Nanobody replacements against a DNA polymerase beta-like region

The site poses a mixed chemical problem. Its helical face sets nonpolar side chains among long, charged arginines, while neighboring strands and loops present backbone groups, a glutamate and a tyrosine. A binder has to cover the greasy surface without leaving polar groups buried and unpaired. The target is the DNA polymerase beta-like region of a Rhodopseudomonas protein, possibly a single domain, and the binder is a 124-residue nanobody.

Target: MHDAVADIADDVRLREAVRRLVTAAPVEEIILFGSRARGDHTEDSDFDLCVILNDDIAPGVFTPASLWEPISDLGLPIQIVPIRRSRFEAARHDRGSISHQIAHDGRVIY

Starting nanobody: QVQLVESGGGLVQAGDSLRLACAASGITSSDYVIGWFRQAPGKEREYIARINWGTGNTYYADSVKGRYTISRDNAKNTAYLQMNSLKPEDTANYYCAARDIYVLRGGEEAYDYWGQGTQVTVSS

Predicted complex (target, then binder):
Amino acid sequence: MHDAVADIADDVRLREAVRRLVTAAPVEEIILFGSRARGDHTEDSDFDLCVILNDDIAPGVFTPASLWEPISDLGLPIQIVPIRRSRFEAARHDRGSISHQIAHDGRVIY
Amino acid sequence: QVQLVESGGGLVQAGDSLRLACAASGITSSDYVIGWFRQAPGKEREYIARINWGTGNTYYADSVKGRYTISRDNAKNTAYLQMNSLKPEDTANYYCAARDIYVLRGGEEAYDYWGQGTQVTVSS
Repeated sequence: MHDAVADIADDVRLREAVRRLVTAAPVEEIILFGSRARGDHTEDSDFDLCVILNDDIAPGVFTPASLWEPISDLGLPIQIVPIRRSRFEAARHDRGSISHQIAHDGRVIY
Repeated sequence: QVQLVESGGGLVQAGDSLRLACAASGITSSDYVIGWFRQAPGKEREYIARINWGTGNTYYADSVKGRYTISRDNAKNTAYLQMNSLKPEDTANYYCAARDIYVLRGGEEAYDYWGQGTQVTVSS
């Protein structure tokens, strides 16, 4: 169930989350996906964020937990999927991958 | 308010280098991204590079990766696009643009502030 006032408050917190993420990591792109991107979410649905990182980063340096920590106090239920650009591009046409889902359902927000 | 003025365009030969500048005024915080776009005659505008003003993080389109370098000089409020190994296909009007990181949009639509453009012509 959507509430216009709650949507505005979520928007403010999502904007701050984006700012903190792009400050904490070498972010190339952030894509909102899942029910919030499709518009079939409920008030309790997660904000599913794909955080596409520069390939110069060694694998495993940025994890869902490490990227969530700087945004954990915003009060928004965010799920983070970090992935390097080359891995995202390699997987986006693989029908069984999350990258494929993100490429088809996602909305770019950064 | 943010205003952008491009300079440094011109006529060059294939294989040459050229440096464009984007003089920005009205950027009062680090929460902006400066991007470069280009538009060749009869084509749609192409997003080619950007730099996050606060962090210095960059992005390059595949068409220019390895040949173009974007940088910034915060003291001069100026972003630069160094273009090396230029090809006739790089002939275009080049625009700098600025976006707030908070707009929750991607691509060209995220950029609310645009320069007038500077022409780059690469002859063979």

All structures and outcomes here are computational predictions, not experimental measurements. Residues are numbered sequentially along each chain, without an antibody numbering scheme. Replacements are always in the binder, and each candidate is built on, and compared with, the best design so far.

Candidate 1. N52→S/I101→V shortens two side chains: N52 in CDR2 hydrogen-bonds to target Y110, and I101 in CDR3 lies against target R19 and Y110. The candidate scores far below the starting design and is dropped. No reliable complex emerges. Both residues may lose their reach to the tyrosine, but their effects cannot be separated.

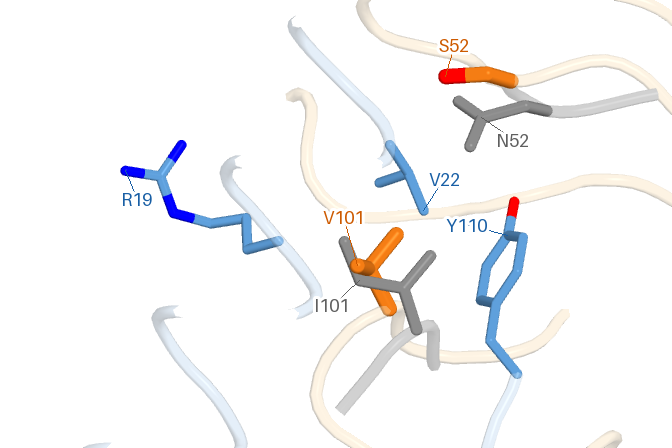
N52→S/I101→V near target R19, V22 and Y110, with old side chains in gray, new ones in orange and target residues in blue. Here and below, any dashes link polar atoms that lie close in one sampled model; some don't hold up in repeat predictions, and the text doesn't count them.

Candidate 2. L104→I/G106→P alters CDR3, where L104 touches target L14, R15 and I109, and G106 shares a backbone hydrogen bond with target V108. The calculation strongly disfavors the pair, and the binder's placement is uncertain. Proline restricts the backbone and lacks an amide hydrogen, which could upset that bond, though the isoleucine may be enough to explain the loss.

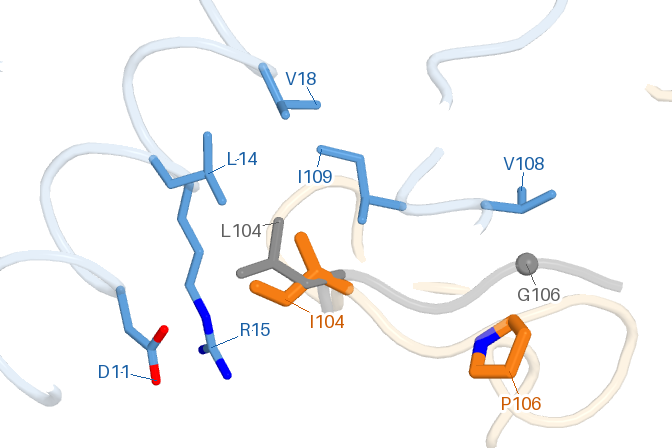
L104→I/G106→P with target L14, R15, V108 and I109.

Candidate 3. G54→S adds a side chain at a binder CDR2 position with no lasting target contact. It scores below the starting design. The serine finds no steady partner either, while binder V33 loses target Y110 and binder Y102 loses its hydrogen bond to target R19. The effect seems indirect, perhaps because the loop prefers a shape that glycine adopts easily.

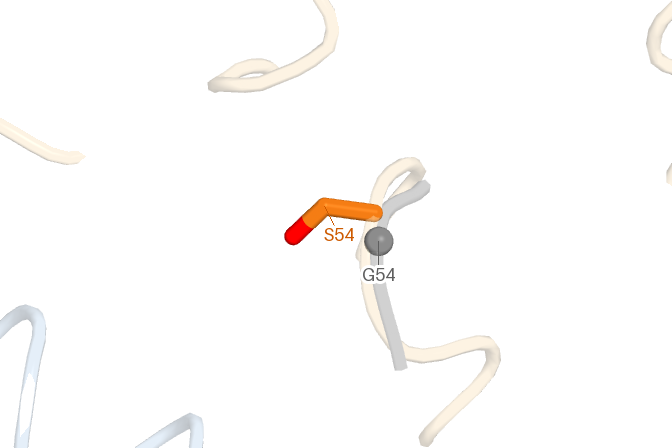
G54→S, with no target residue close enough to be drawn.

Candidate 4. N52→V, on its own, puts a nonpolar group in place of the amide that hydrogen-bonds to target Y110. The result falls far below the starting design, with no dependable binding geometry. Valine cannot make that bond, which may matter while the surrounding loops keep their starting sequence.

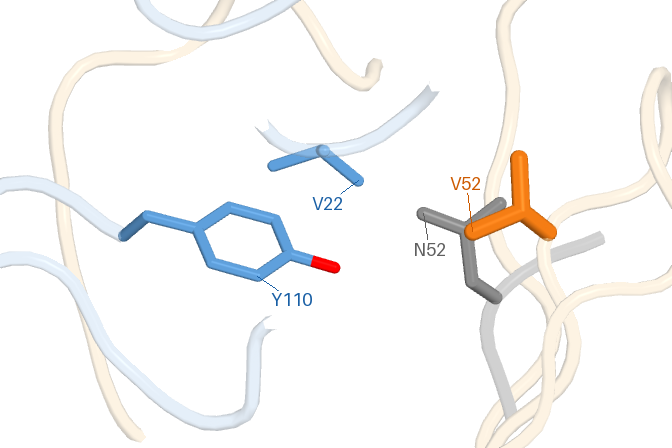
N52→V beside target V22 and Y110.

Candidate 5. R50→Y/G106→T changes opposite sides of the interface. R50 in CDR2 rests against target E28 and hydrogen-bonds to its backbone, while G106 pairs with the backbone of target V108. This combination is heavily disfavored, and the model cannot place it with confidence. Losing a flexible cation beside the glutamate could be responsible, as could crowding the glycine position.

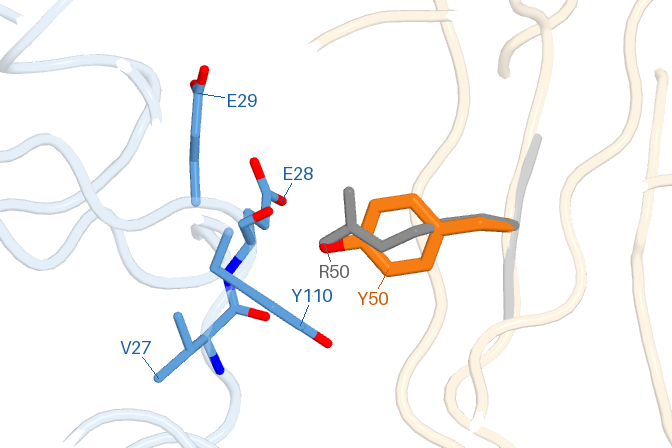
R50→Y laid onto the earlier design's pose, with target V27, E28, E29 and Y110.

Candidate 6. Y102→F removes the hydroxyl from a CDR3 residue that contacts target R15 and R19 and hydrogen-bonds to R19. It scores about level with the starting design, which is retained. Phenylalanine still meets both arginines, and its backbone now hydrogen-bonds to R15. The hydroxyl therefore appears dispensable.

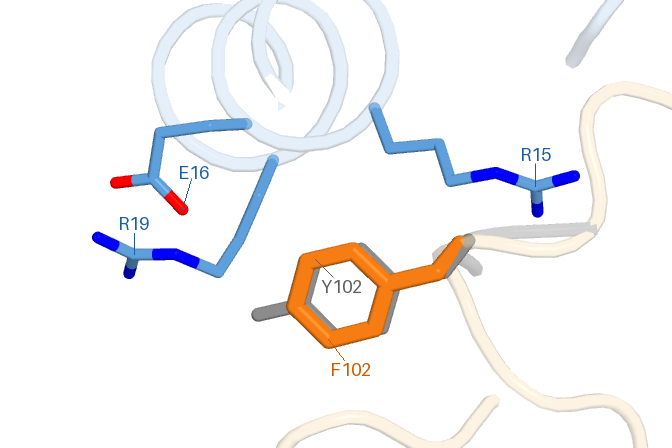
Y102→F with target R15, E16 and R19.

Candidate 7. L104→I is made alone, at the leucine that sits against target L14, R15 and I109. The calculation puts it far below the starting design and finds no trustworthy arrangement of the chains. The two side chains are isomers, so shape is the likely issue: branching next to the backbone may fit this spot poorly. Candidate 2's loss thus need not involve its proline.

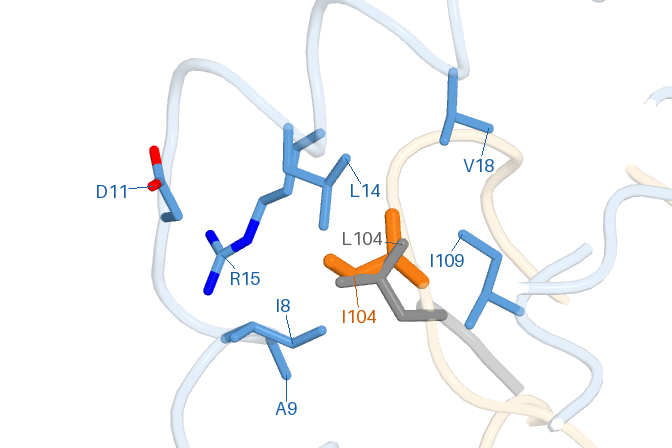
L104→I with target residues including L14, R15, V18 and I109.

Candidate 8. Y102→H/G106→N replaces the tyrosine lying across target R15 and R19 and the glycine bonded to target V108. It is strongly disfavored, and no clear docking results. Histidine may be a poor partner for arginines, or asparagine may disturb the backbone pairing; neither is tested alone.

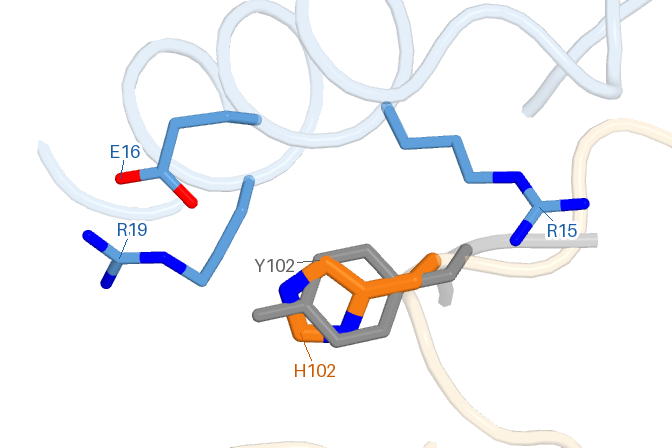
Y102→H with target R15, E16 and R19.

Candidate 9. V33→W/I101→E changes two neighbors of target Y110, namely V33 in CDR1 and I101, which also touches target R19. The candidate lands far below the starting design, without a credible complex. Although glutamate could in principle pair with R19, it brings charge to a largely nonpolar spot, and tryptophan may simply be too large.

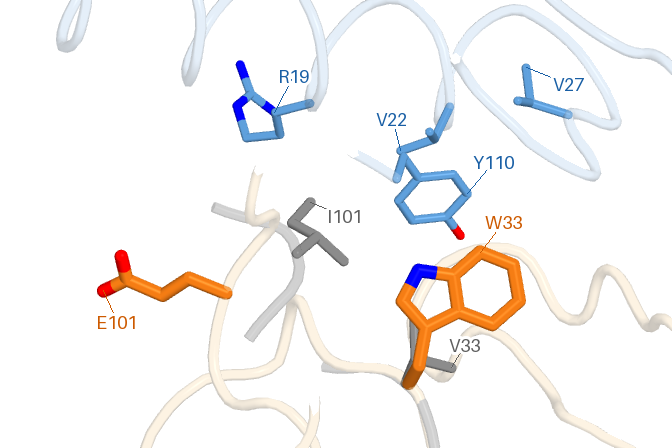
V33→W/I101→E laid onto the earlier design's pose, with target R19, V22, V27 and Y110.

Candidate 10. Y102→L exchanges the ring that meets target R15 and R19 for an aliphatic side chain. The calculation favors it, and it becomes the best design so far. Leucine keeps both arginine contacts, although binder V33 loses target Y110 and binder I101 loses R19. The contacts do not explain the gain; a smaller group may settle more easily against the arginines' hydrocarbon stems.

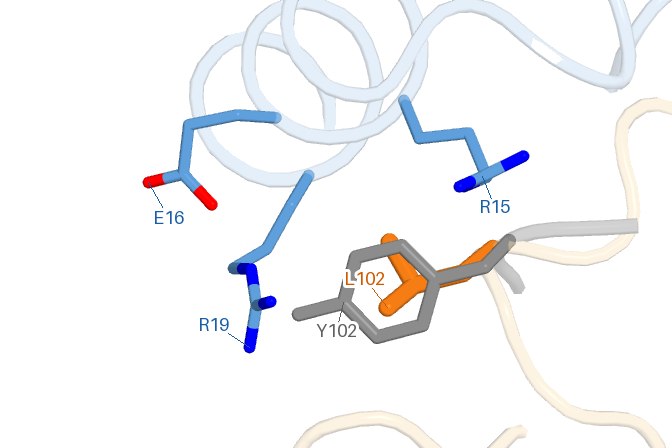
Y102→L with target R15, E16 and R19.

Candidate 11. N57→I/R105→L replaces N57 in CDR2, which touches target P26, and R105 in CDR3, whose backbone hydrogen-bonds to that of target I109. It scores below the best design so far. I57 still meets P26, but L105 loses the backbone bond and only grazes target V108. Binder R99 leaves target Y110, while binder N52 regains its bond to Y110 and I101 returns to target R19. Loosened backbone pairing may be the cost, though neither replacement can be singled out.

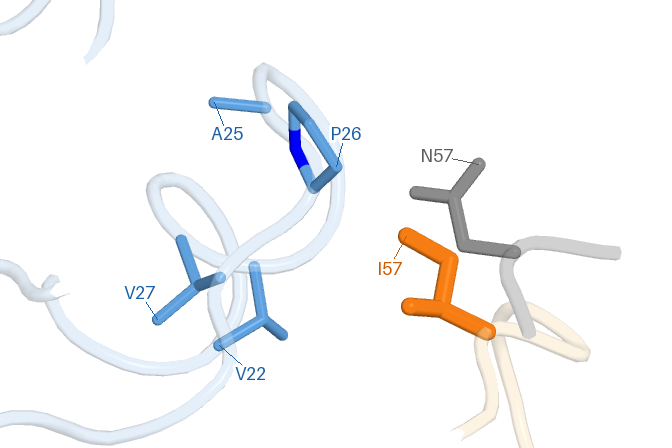
N57→I with target V22, A25, P26 and V27.

Candidate 12. D31→E/L104→V lengthens a CDR1 acid that touches target R19 and shortens the leucine against target L14, R15 and I109. The calculation is about indifferent, so candidate 10 stays. E31 forms salt bridges with target R15 and R19, while V104 moves to target V5, I8 and A9. Binder T55 and N57 gain target V22, N52 bonds to target Y110, and R99, I101 and L102 each lose a contact. The binder appears to shift, with new interactions perhaps offsetting the vacated leucine site.

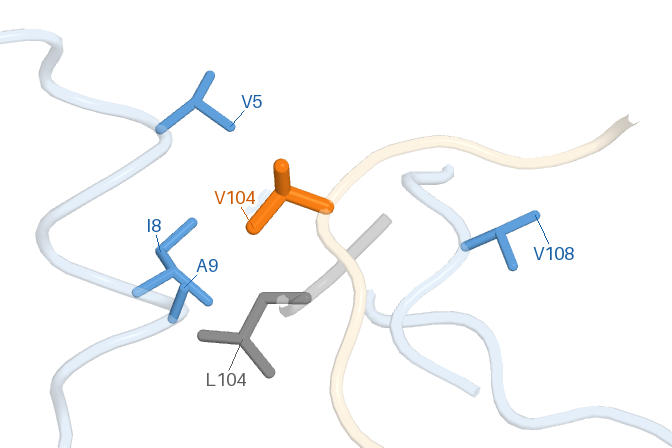
L104→V, with the old binder laid onto the new pose, near target V5, I8, A9 and V108.

Candidate 13. N52→V/L102→T changes N52, which in the best design so far only brushes target V22 and Y110, and the leucine against target R15 and R19. The pair scores above candidate 10 and is carried forward. V52 rests on V22, T102 keeps both arginines and adds a backbone hydrogen bond to R15, and binder I101 gains target V18. The contrast with candidate 4 suggests that context matters: N52 has already lost its hydrogen bond here, so valine may cost little. Neither replacement earns the credit alone.

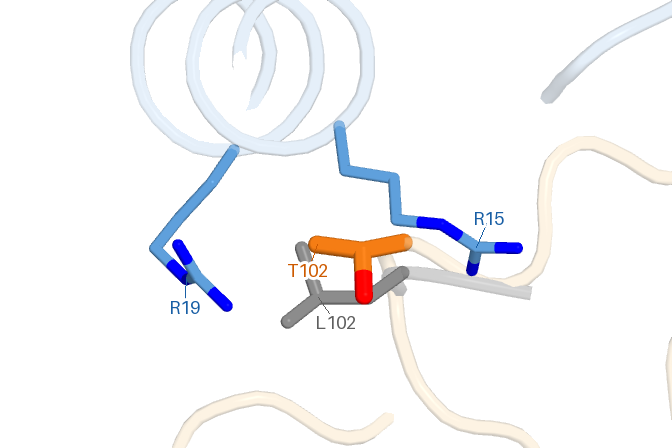
L102→T with target R15 and R19.

Candidate 14. I101→Y/T102→S enlarges the residue touching target V18, R19, V22 and Y110 and removes a methyl group from its neighbor at target R15 and R19. It is strongly disfavored against candidate 13. Y101 keeps its partners except V18, and S102 retains only a faint contact with R15. The ring may be too bulky to seat deeply, or serine too small to cover the arginines.

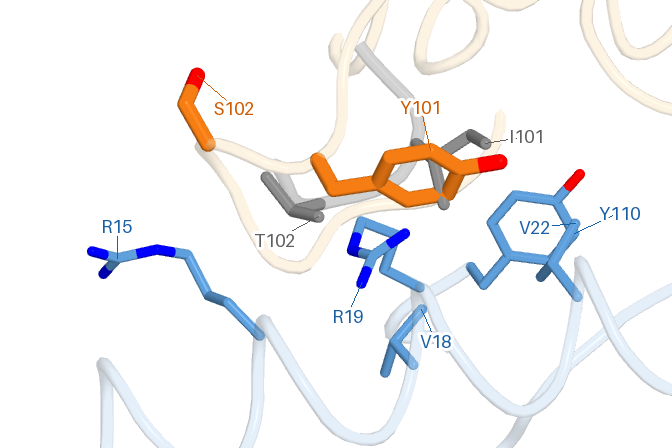
I101→Y/T102→S with target R15, V18, R19, V22 and Y110.

Candidate 15. R99→H/I101→L replaces the CDR3 arginine lying against target Y110 and the isoleucine among target V18, R19, V22 and Y110. It scores far below the best design so far, and the docking is unresolved. Histidine's shorter reach or leucine's different branching could each spoil the fit around the tyrosine.

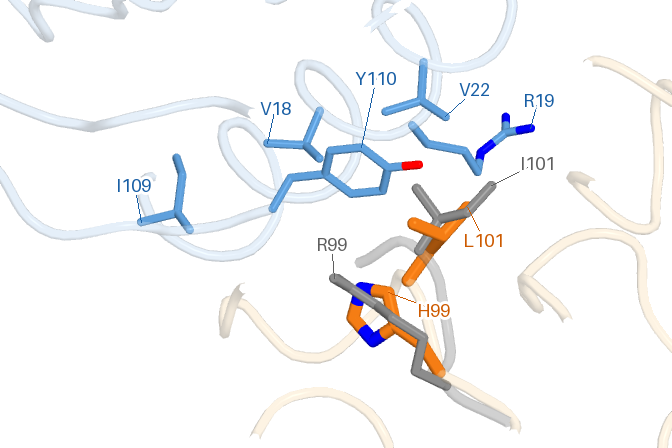
R99→H/I101→L with target V18, R19, V22, I109 and Y110.

Candidate 16. R50→K/T55→V makes two conservative changes in CDR2, where R50 contacts target E28 and bonds to its backbone, and T55 touches target T23. The calculation favors the pair, which becomes the best design so far. K50 keeps the backbone bond and V55 stays on T23. Binder V33 recovers target Y110, and the backbone of binder T58 gains a hydrogen bond to target N54. A slimmer cation and a less polar contact may let the loop sit closer, but their shares are unknown.

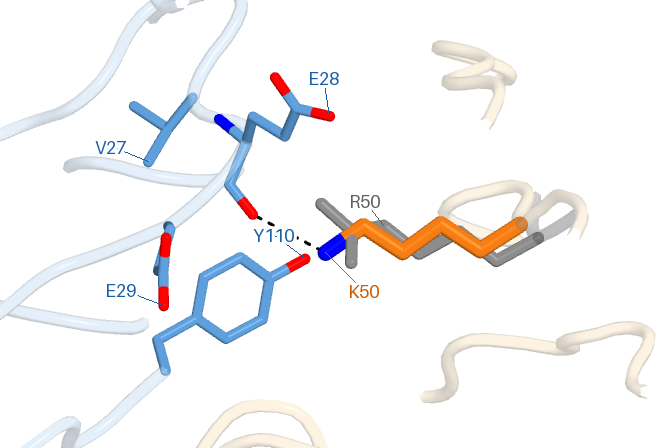
R50→K with target V27, E28, E29 and Y110.

Candidate 17. R105→L alone changes the residue whose backbone pairs with target I109. It scores about the same as candidate 16 and is not adopted. The backbone bond survives, and binder L104 gains target V18. The arginine side chain seems to contribute little here, which casts some suspicion on N57→I in candidate 11, although the background differs.

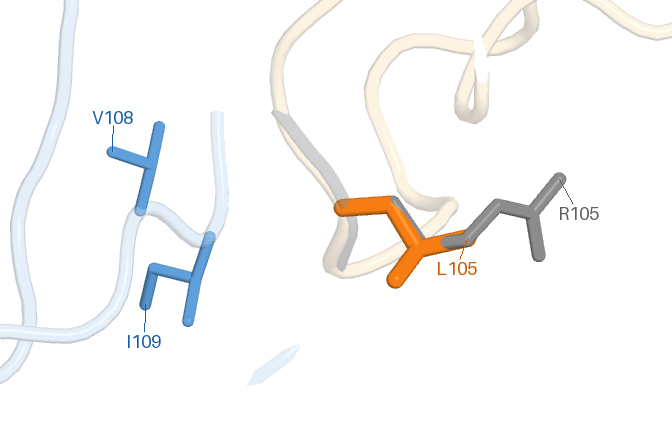
R105→L with target V108 and I109.

The overall best is candidate 16, carrying R50→K/N52→V/T55→V/Y102→T relative to the start. It scores far above the starting design, and its interface is predicted with confidence.

Final nanobody: QVQLVESGGGLVQAGDSLRLACAASGITSSDYVIGWFRQAPGKEREYIAKIVWGVGNTYYADSVKGRYTISRDNAKNTAYLQMNSLKPEDTANYYCAARDITVLRGGEEAYDYWGQGTQVTVSS

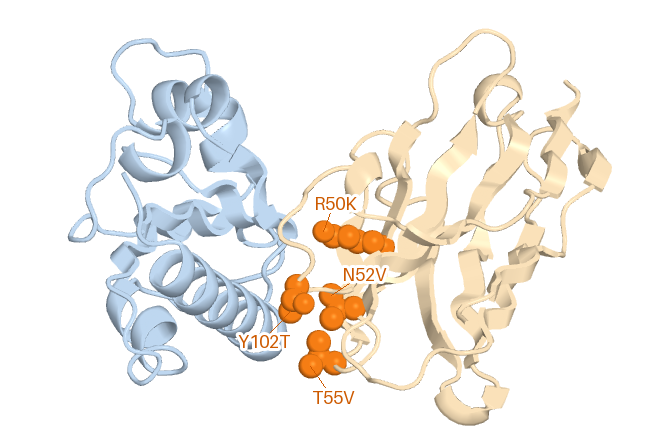
The whole final complex, with the target in pale blue, the binder in pale orange and the side chains that differ from the start as orange spheres.

Against this target, the predictions favor a CDR3 that spans the helix and the terminal strand. Binder L104 belongs against target L14, R15 and I109, and I101 against target V18, V22 and Y110, with binder V33 and R99 also flanking that tyrosine. Position 102 suits a modest side chain, leucine or, alongside V52, threonine, across target R15 and R19; the acidic binder D31 pairs with R19. Binder 105 and 106 bond to target I109 and V108 through the backbone, and 105 tolerates leucine in the final design.

In CDR2, the favored combination has a cation at 50 bonding to the backbone of target E28, and small nonpolar residues at 52 and 55 on target V22 and T23. Binder T58 reaches target N54, and Y59 covers target P26 through E28.

The predictions argue against isoleucine at binder 104, serine at 54, and valine at 52 in the otherwise unchanged starting sequence. Every candidate that alters I101 or G106 also scores far lower, but each carries a second replacement, so keeping those two residues is a precaution rather than an established requirement.